# Side-chain changes in a minibinder against a GrpB family protein

A leucine on a strand of the target, a GrpB family protein, lies at the centre of the modelled site, where both helices of a 79-residue minibinder rest against it. To one side is a target helix rich in glutamate, and to the other are a strand lysine and the loop that follows it.

Target sequence: MKSDIITIEAYNPKWKESFQQLKEVIGSKLGDLILRVEHVGSTSVEGLSAKPLIDLDVVIPNRKVLPEVIEKLSEIGYLHVGDQGIKGREAFKRANSAVPLDEKHTMWMAHHLYVCTEDNEELKRHLAFRDYLRANPDTCLAYEKLKHELAGTSPDRDAYTDGKEAFVLSILQKALK

Starting binder sequence: MKRWSMPDDGWGDTDEEMIELFERNLKYLFEKIKEFAKEGKLDSEEGDRAQRAFGRLLAKFVEFLIEYEKRRKEDKKKQ

Predicted starting complex, target first:
Amino acid sequence: MKSDIITIEAYNPKWKESFQQLKEVIGSKLGDLILRVEHVGSTSVEGLSAKPLIDLDVVIPNRKVLPEVIEKLSEIGYLHVGDQGIKGREAFKRANSAVPLDEKHTMWMAHHLYVCTEDNEELKRHLAFRDYLRANPDTCLAYEKLKHELAGTSPDRDAYTDGKEAFVLSILQKALK
Amino acid sequence: MKRWSMPDDGWGDTDEEMIELFERNLKYLFEKIKEFAKEGKLDSEEGDRAQRAFGRLLAKFVEFLIEYEKRRKEDKKKQ
Repeated sequence: MKSDIITIEAYNPKWKESFQQLKEVIGSKLGDLILRVEHVGSTSVEGLSAKPLIDLDVVIPNRKVLPEVIEKLSEIGYLHVGDQGIKGREAFKRANSAVPLDEKHTMWMAHHLYVCTEDNEELKRHLAFRDYLRANPDTCLAYEKLKHELAGTSPDRDAYTDGKEAFVLSILQKALK
Repeated sequence: MKRWSMPDDGWGDTDEEMIELFERNLKYLFEKIKEFAKEGKLDSEEGDRAQRAFGRLLAKFVEFLIEYEKRRKEDKKKQ
């Protein structure tokens, strides 16, 4: 129906634990097809208030393995979306909290799954942004304040995302030199 | 192209968008299974994987449709 409520929560250490559990299931399923699974986005920055939504980048060596990755992710319930206009980053969605399917029938924290080639510029930006915020507490605090202000004033999710863009770009410029 | 997308940016999907996504993914797997059958490769590791993926995703689609029907009935009550 409608749900443009933007909820920012205080950093929760369980976000890191949820990521590790997701990484274990996804990494075990994909095996040697992938290089690693990265925790990105705001929940990957300790102390940063964020939406309670885990962002994961699965890193693959090249696009040749992507069809098999898609199929294996489908076996555990992920739906391949495509790149959504962001070259080299493939998005995956899930229909409910039971994805990824595991033997324990775990109900998972909300998350977005991406598959990126190792040389992908979007992956590079995800990591640089995360790493910069981890290393720069004053900037992290400024970003947190901006998100709270935007959550209180933005009429919808697009306006919220647009409002962050200038700040995000300025950080990327610093982080990527 | 679209705006820069940070991973922590949320996006919402309607139920209809999710149904279309399920359909596209199931069609992809179905076509791969047909190709494997034509090549005599249903018994192969990749053929078996495509079949397992299709079956598991189909079960998830049915679960989604059951919940979809419940939500539509509740929404009609509120109108």

All structures and effects on binding are computed rather than measured. Each variant is compared with the parent sequence, meaning the best design up to that point.

## Y to K at position 68

Binder Y68, in the second helix, has no lasting contact with the target. With lysine here, predicted affinity is essentially unchanged, and the parent sequence is kept. The lysine also stays clear of the target, which probably explains the indifference.

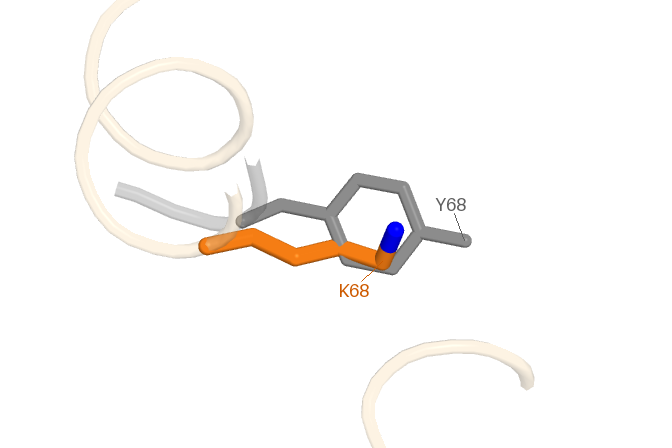
Y to K at binder position 68, with the old side chain gray and the new one orange; target residues, blue in close-ups, are too distant to be drawn here. These views use one predicted model apiece and draw its polar contacts as dashes; the description keeps to bonds found in a majority of the models.

## N to Y at position 25

In the first helix, binder N25 lies against target L79 and hydrogen-bonds to the backbone of target H80. Tyrosine is predicted to destabilize the complex severely, so N25 stays. The variant has no reliable bound arrangement. A short amide suits a close approach to a strand backbone, whereas the much larger ring probably loses that bond and crowds the strand.

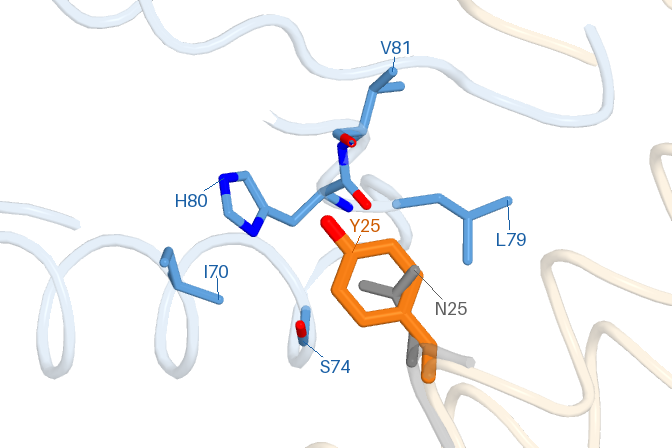
N to Y at position 25, overlaid on the parent pose, with target I70, S74, L79, H80 and V81.

## R to V at position 56

Binder R56, in the second helix, touches target E75 but also sits near the positive charge of target K29. The valine variant is a far better predicted binder and becomes the parent sequence.

V56 still touches target E75, and contacts are gained elsewhere, including binder L57 with target S74 and binder M6 with target H126. Valine likely removes the charge repulsion while keeping enough bulk to pack against the target helix.

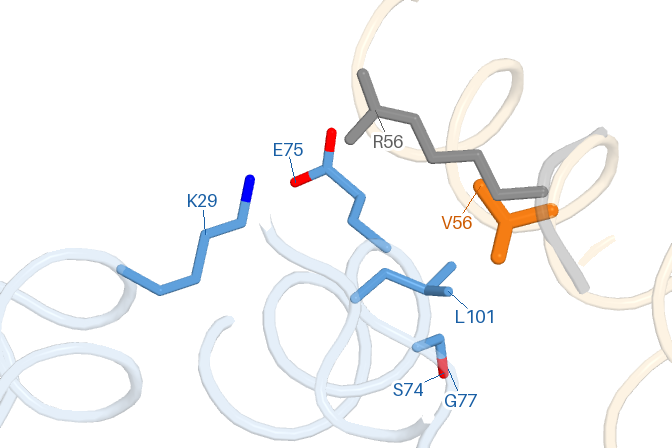
R to V at position 56, with target K29, S74, E75, G77 and L101.

## L to I at position 21

From the first helix, binder L21 reaches target L79, V81 and K93. Predicted affinity is lower with isoleucine, and leucine is retained. I21 meets target L79 and V81 but not K93, and binder R24 loses its hydrogen bond to the target V81 backbone, although binder D8 gains a salt bridge to target K147. Both side chains are hydrophobic and equal in size, so the position of the branch is the likely cause.

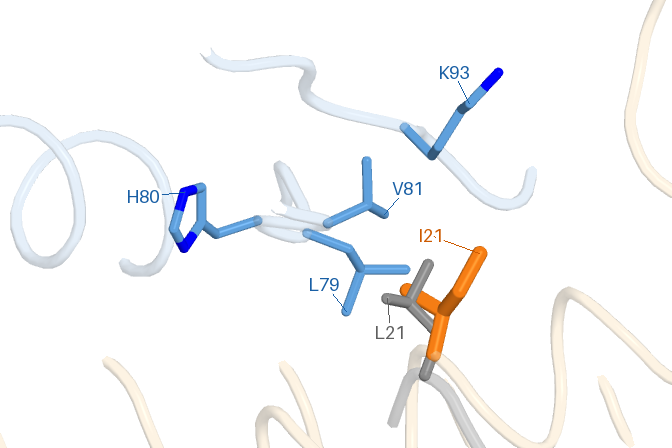
L to I at position 21, with target L79, H80, V81 and K93.

## V to A at position 56

Binder V56 rests against target E75. Shortening it to alanine is predicted to impair binding greatly, and valine is kept. No dependable pose emerges for this variant. Alanine avoids repulsion from target K29 just as valine does, so removing the charge seems insufficient: the position probably also needs some nonpolar bulk.

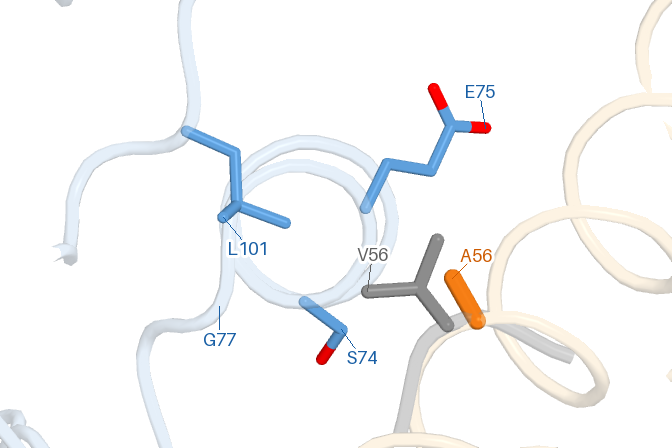
V to A at position 56, with target S74, E75, G77 and L101.

## L to E at position 21

This change puts a carboxylate where binder L21 touches target L79, V81 and K93. Predicted affinity decreases sharply, and the parent sequence stands. The binder cannot be placed with any certainty. Although glutamate could in principle pair with the lysine, burying a charge against leucine and valine probably costs much more than that pairing returns.

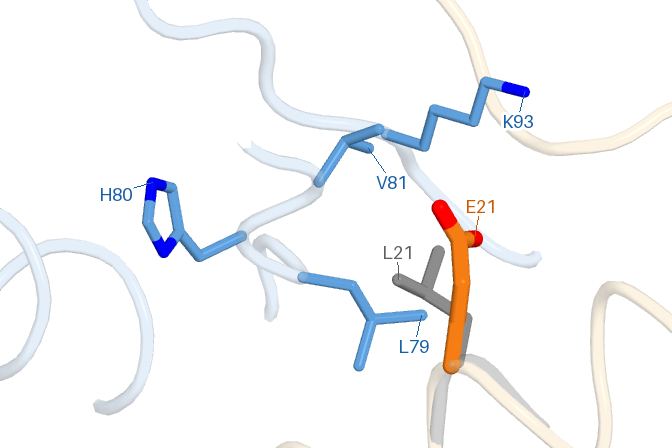
L to E at position 21, overlaid on the parent pose, with target L79, H80, V81 and K93.

## R to L at position 49

Binder R49, in the second helix, forms salt bridges with target E68 and E71 and also lies along target K72 and E75. Leucine gives a much poorer predicted binder and is not carried forward. The modelled complex has no well-defined arrangement. This acidic stretch of the target helix appears to need a long, positive partner, and leucine offers neither the reach nor the charge.

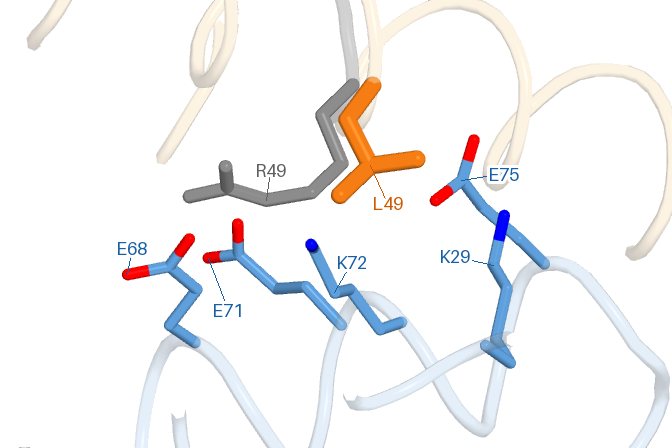
R to L at position 49, overlaid on the parent pose, with target K29, E68, E71, K72 and E75.

## W to K at position 4

In the binder's N-terminal loop, W4 only grazes target E122, T161 and V168. Lysine is predicted to improve binding, and this variant becomes the parent sequence.

K4 has no steady partner, but the pose shifts: binder P7 now meets target R94 and N96, while binder M6 leaves target H126. The benefit is probably indirect, with removal of a poorly engaged ring letting the loop settle on a different patch.

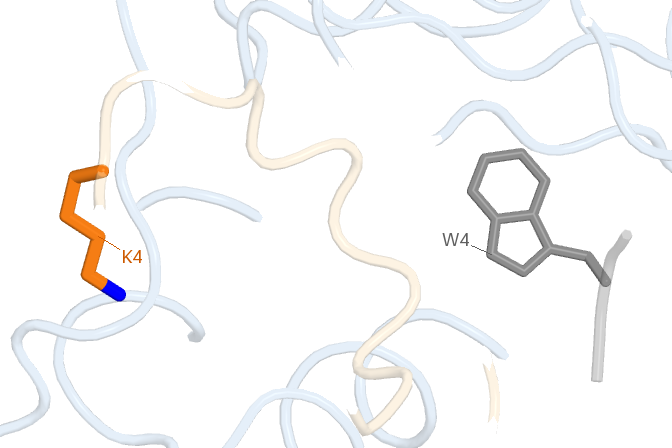
W to K at position 4, with the old binder overlaid on the new pose and no target residue near enough to draw.

## D to K at position 13

Binder D13, a loop residue, lies against target K93 and forms a salt bridge with it. Reversing the charge lowers predicted affinity, so the change is dropped. K13 makes only glancing contact with target K93, though binder W11 gains a hydrogen bond to target H112. Replacing an attractive pair with neighbouring positive charges is the likely penalty.

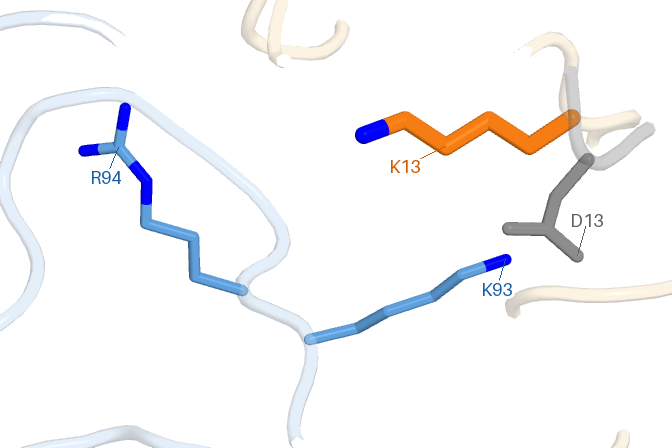
D to K at position 13, with target K93 and R94.

## P to V at position 7, D to W at position 13 and K to L at position 60

In the binder loop, P7 touches target R94 and N96, and D13 pairs with target K93. In the second helix, binder K60 hydrogen-bonds to target N96 and touches target L101. Together the changes are predicted to stabilize the complex, and all three enter the parent sequence.

V7 lies along target R94, N96 and S97 and forms a backbone-to-backbone hydrogen bond with target A95. W13 covers target V81 and K93, while L60 meets target G77 and N96. Backbone hydrogen bonds also appear between binder S5 and target S97 and between binder D8 and target K93.

Unlike proline, valine has a backbone NH and favors an extended chain, which may help the two loops pair. Tryptophan may make up for the lost salt bridge by packing against the lysine's hydrocarbon stem. No variant isolates these changes, so their separate contributions are unknown.

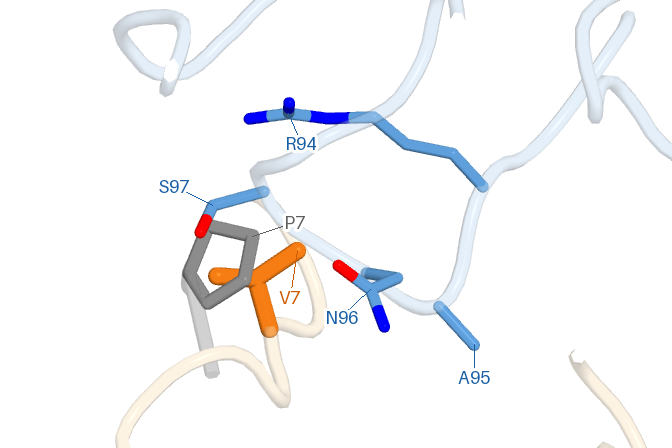
P to V at position 7, with target R94, A95, N96 and S97.

## A to D at position 53

Binder A53, in the second helix, sits against target S74 and E75. Predicted affinity is far lower with aspartate, and alanine remains. The variant yields no trustworthy pose. The likely difficulty is a larger, negative side chain pressed into a close contact with an already acidic helix.

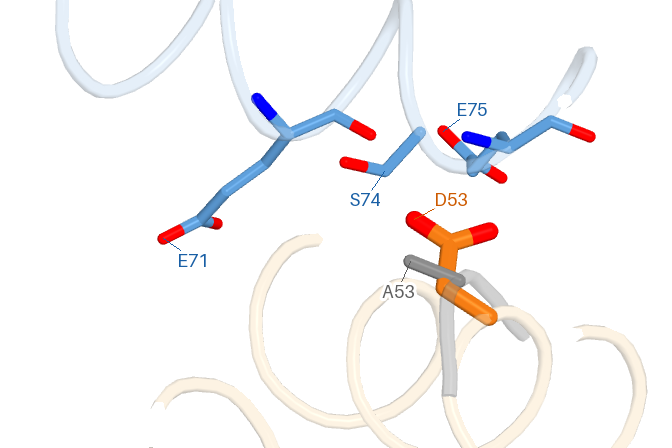
A to D at position 53, overlaid on the parent pose, with target E71, S74 and E75.

## D to G at position 9, A to I at position 53 and L to F at position 57

Binder loop residue D9 forms a salt bridge with target R94, touches target A110 and makes a backbone hydrogen bond to target H112. Binder A53 meets target S74 and E75, and binder L57, a helical turn away, meets target S74, G77 and L79. The combination is predicted to destabilize the complex strongly, and none of it is kept.

The pose shifts, and the G9 backbone bonds to target D55. I53 adds contact with target E71 and F57 with target Y78, but binder S5 loses its bonds to target S97 and binder V7 leaves target R94. Extra bulk may displace the helix, or glycine may release the loop, and the two explanations cannot be separated here.

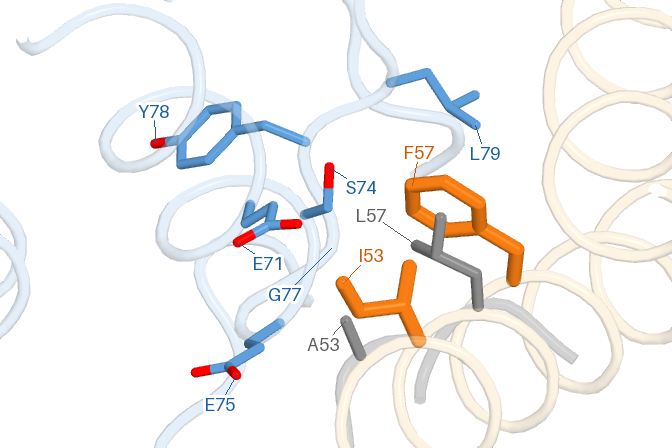
L to F at position 57 and A to I at position 53, with target E71, S74, E75, G77, Y78 and L79.

## M to E at position 18

Binder M18, in the first helix, lies across target K93 and A95. The glutamate variant is a poorer predicted binder, so methionine stays. E18 forms a salt bridge with target K93 but loses target A95. Binder S5 also loses its bonds to target S97, and binder V7 its contact with target R94. Nonpolar packing here seems to support the neighbouring loop pairing better than an added charge pair does.

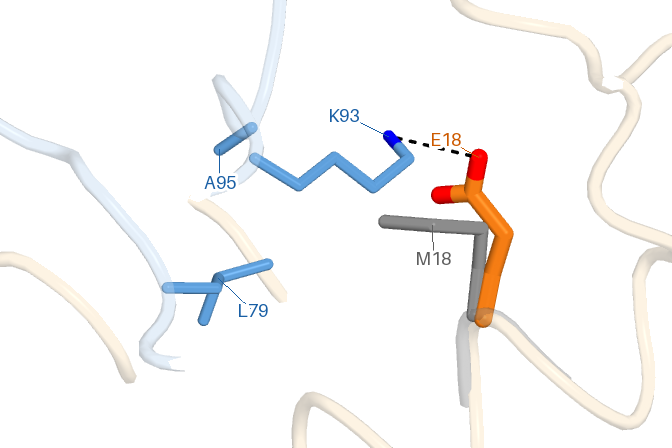
M to E at position 18, with target L79, K93 and A95.

## V to Y at position 7, W to F at position 11 and A to E at position 53

Binder V7 runs along target residues R94 to S97. Binder W11, in the same loop, touches target V81, Q84, K93 and H112, hydrogen-bonding to the histidine, while binder A53 faces target S74 and E75. Predicted affinity decreases steeply with these changes, and the parent sequence is retained.

In a shifted pose, Y7 lies against target V168 and F11 against target R157, both away from their former partners. E53 sits near the like charges of target E71 and E75. That repulsion agrees with the result for aspartate at this position, but the loop changes may also contribute.

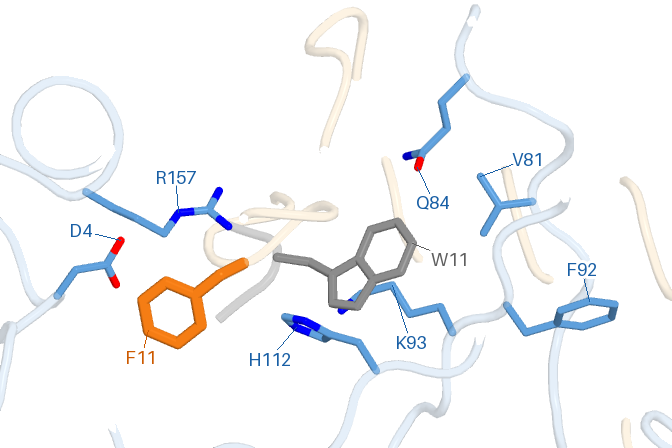
W to F at position 11, with target residues including V81, Q84, K93, H112 and R157.

## E to H at position 63

Binder E63, in the second helix, hydrogen-bonds to target N96. Histidine leaves predicted binding about the same and is not adopted. H63 only brushes the asparagine, which suggests that the original bond contributes little.

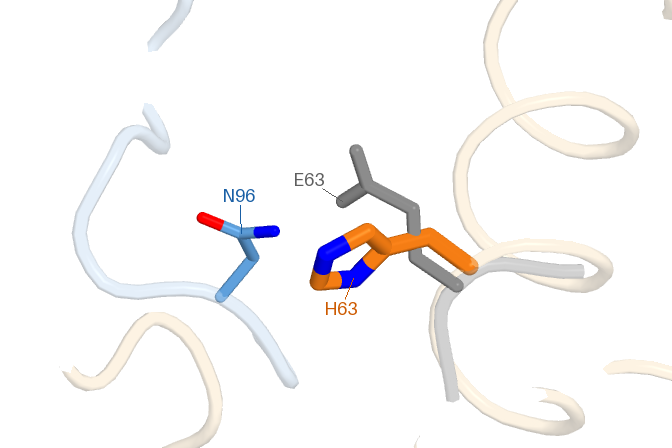
E to H at position 63, with target N96.

## E to S at position 63

Serine shortens the side chain through which binder E63 reaches target N96. The change is predicted neither to improve nor to impair binding appreciably, and glutamate stays. S63 has no persistent target contact, so this bond again appears dispensable, perhaps because water can replace it.

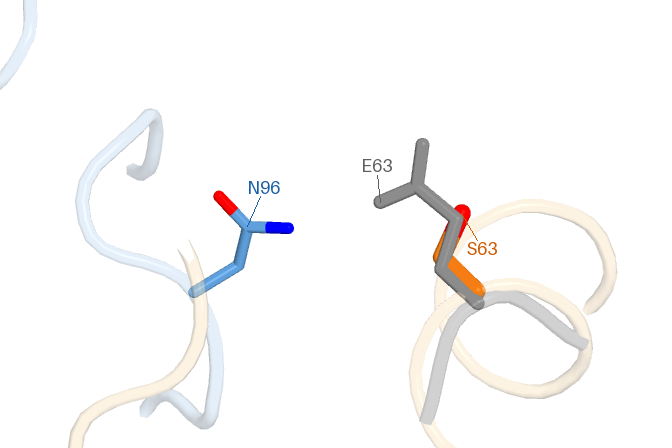
E to S at position 63, with target N96.

## The resulting design and what the target favors

The best design carries W to K at position 4, P to V at position 7, D to W at position 13, R to V at position 56 and K to L at position 60. Its predicted affinity is far higher than that of the starting design, and its modelled interface is well defined.

Final binder sequence: MKRKSMVDDGWGWTDEEMIELFERNLKYLFEKIKEFAKEGKLDSEEGDRAQRAFGVLLALFVEFLIEYEKRRKEDKKKQ

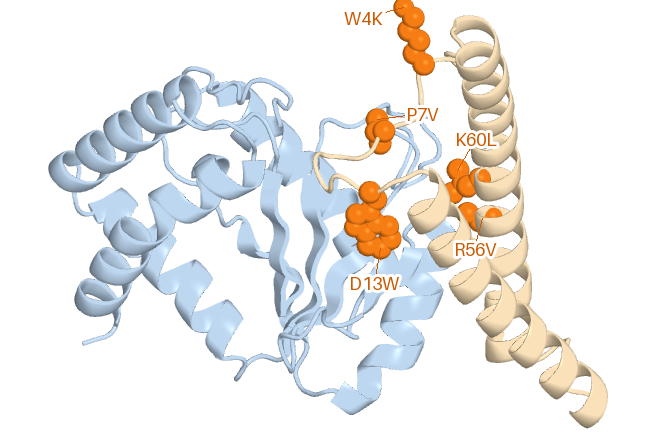
The whole final complex, with the target pale blue, the binder pale orange and side chains that differ from the start as orange spheres.

Along the target's acidic helix, the predictions favor arginine at binder position 49, a small uncharged residue at 53 and a compact nonpolar one at 56, where valine outperforms both arginine and alanine. Over target L79, V81, K93 and A95, they favor methionine at binder position 18, leucine at 21 and a short hydrogen-bonding amide at 25.

In the binder loop, they favor lysine over tryptophan at position 4, along with backbone pairing to target A95 and S97. Binder V7, W13 and L60 are supported only as a group. Binder D9, W11 and L57 are well engaged in the model but are never changed alone, while positions 63 and 68 tolerate the changes tried.

The predictions disfavor negative charge at binder positions 18, 21 and 53, positive charge at 13 and 56, a large ring at 25 and loss of the salt bridges at 49.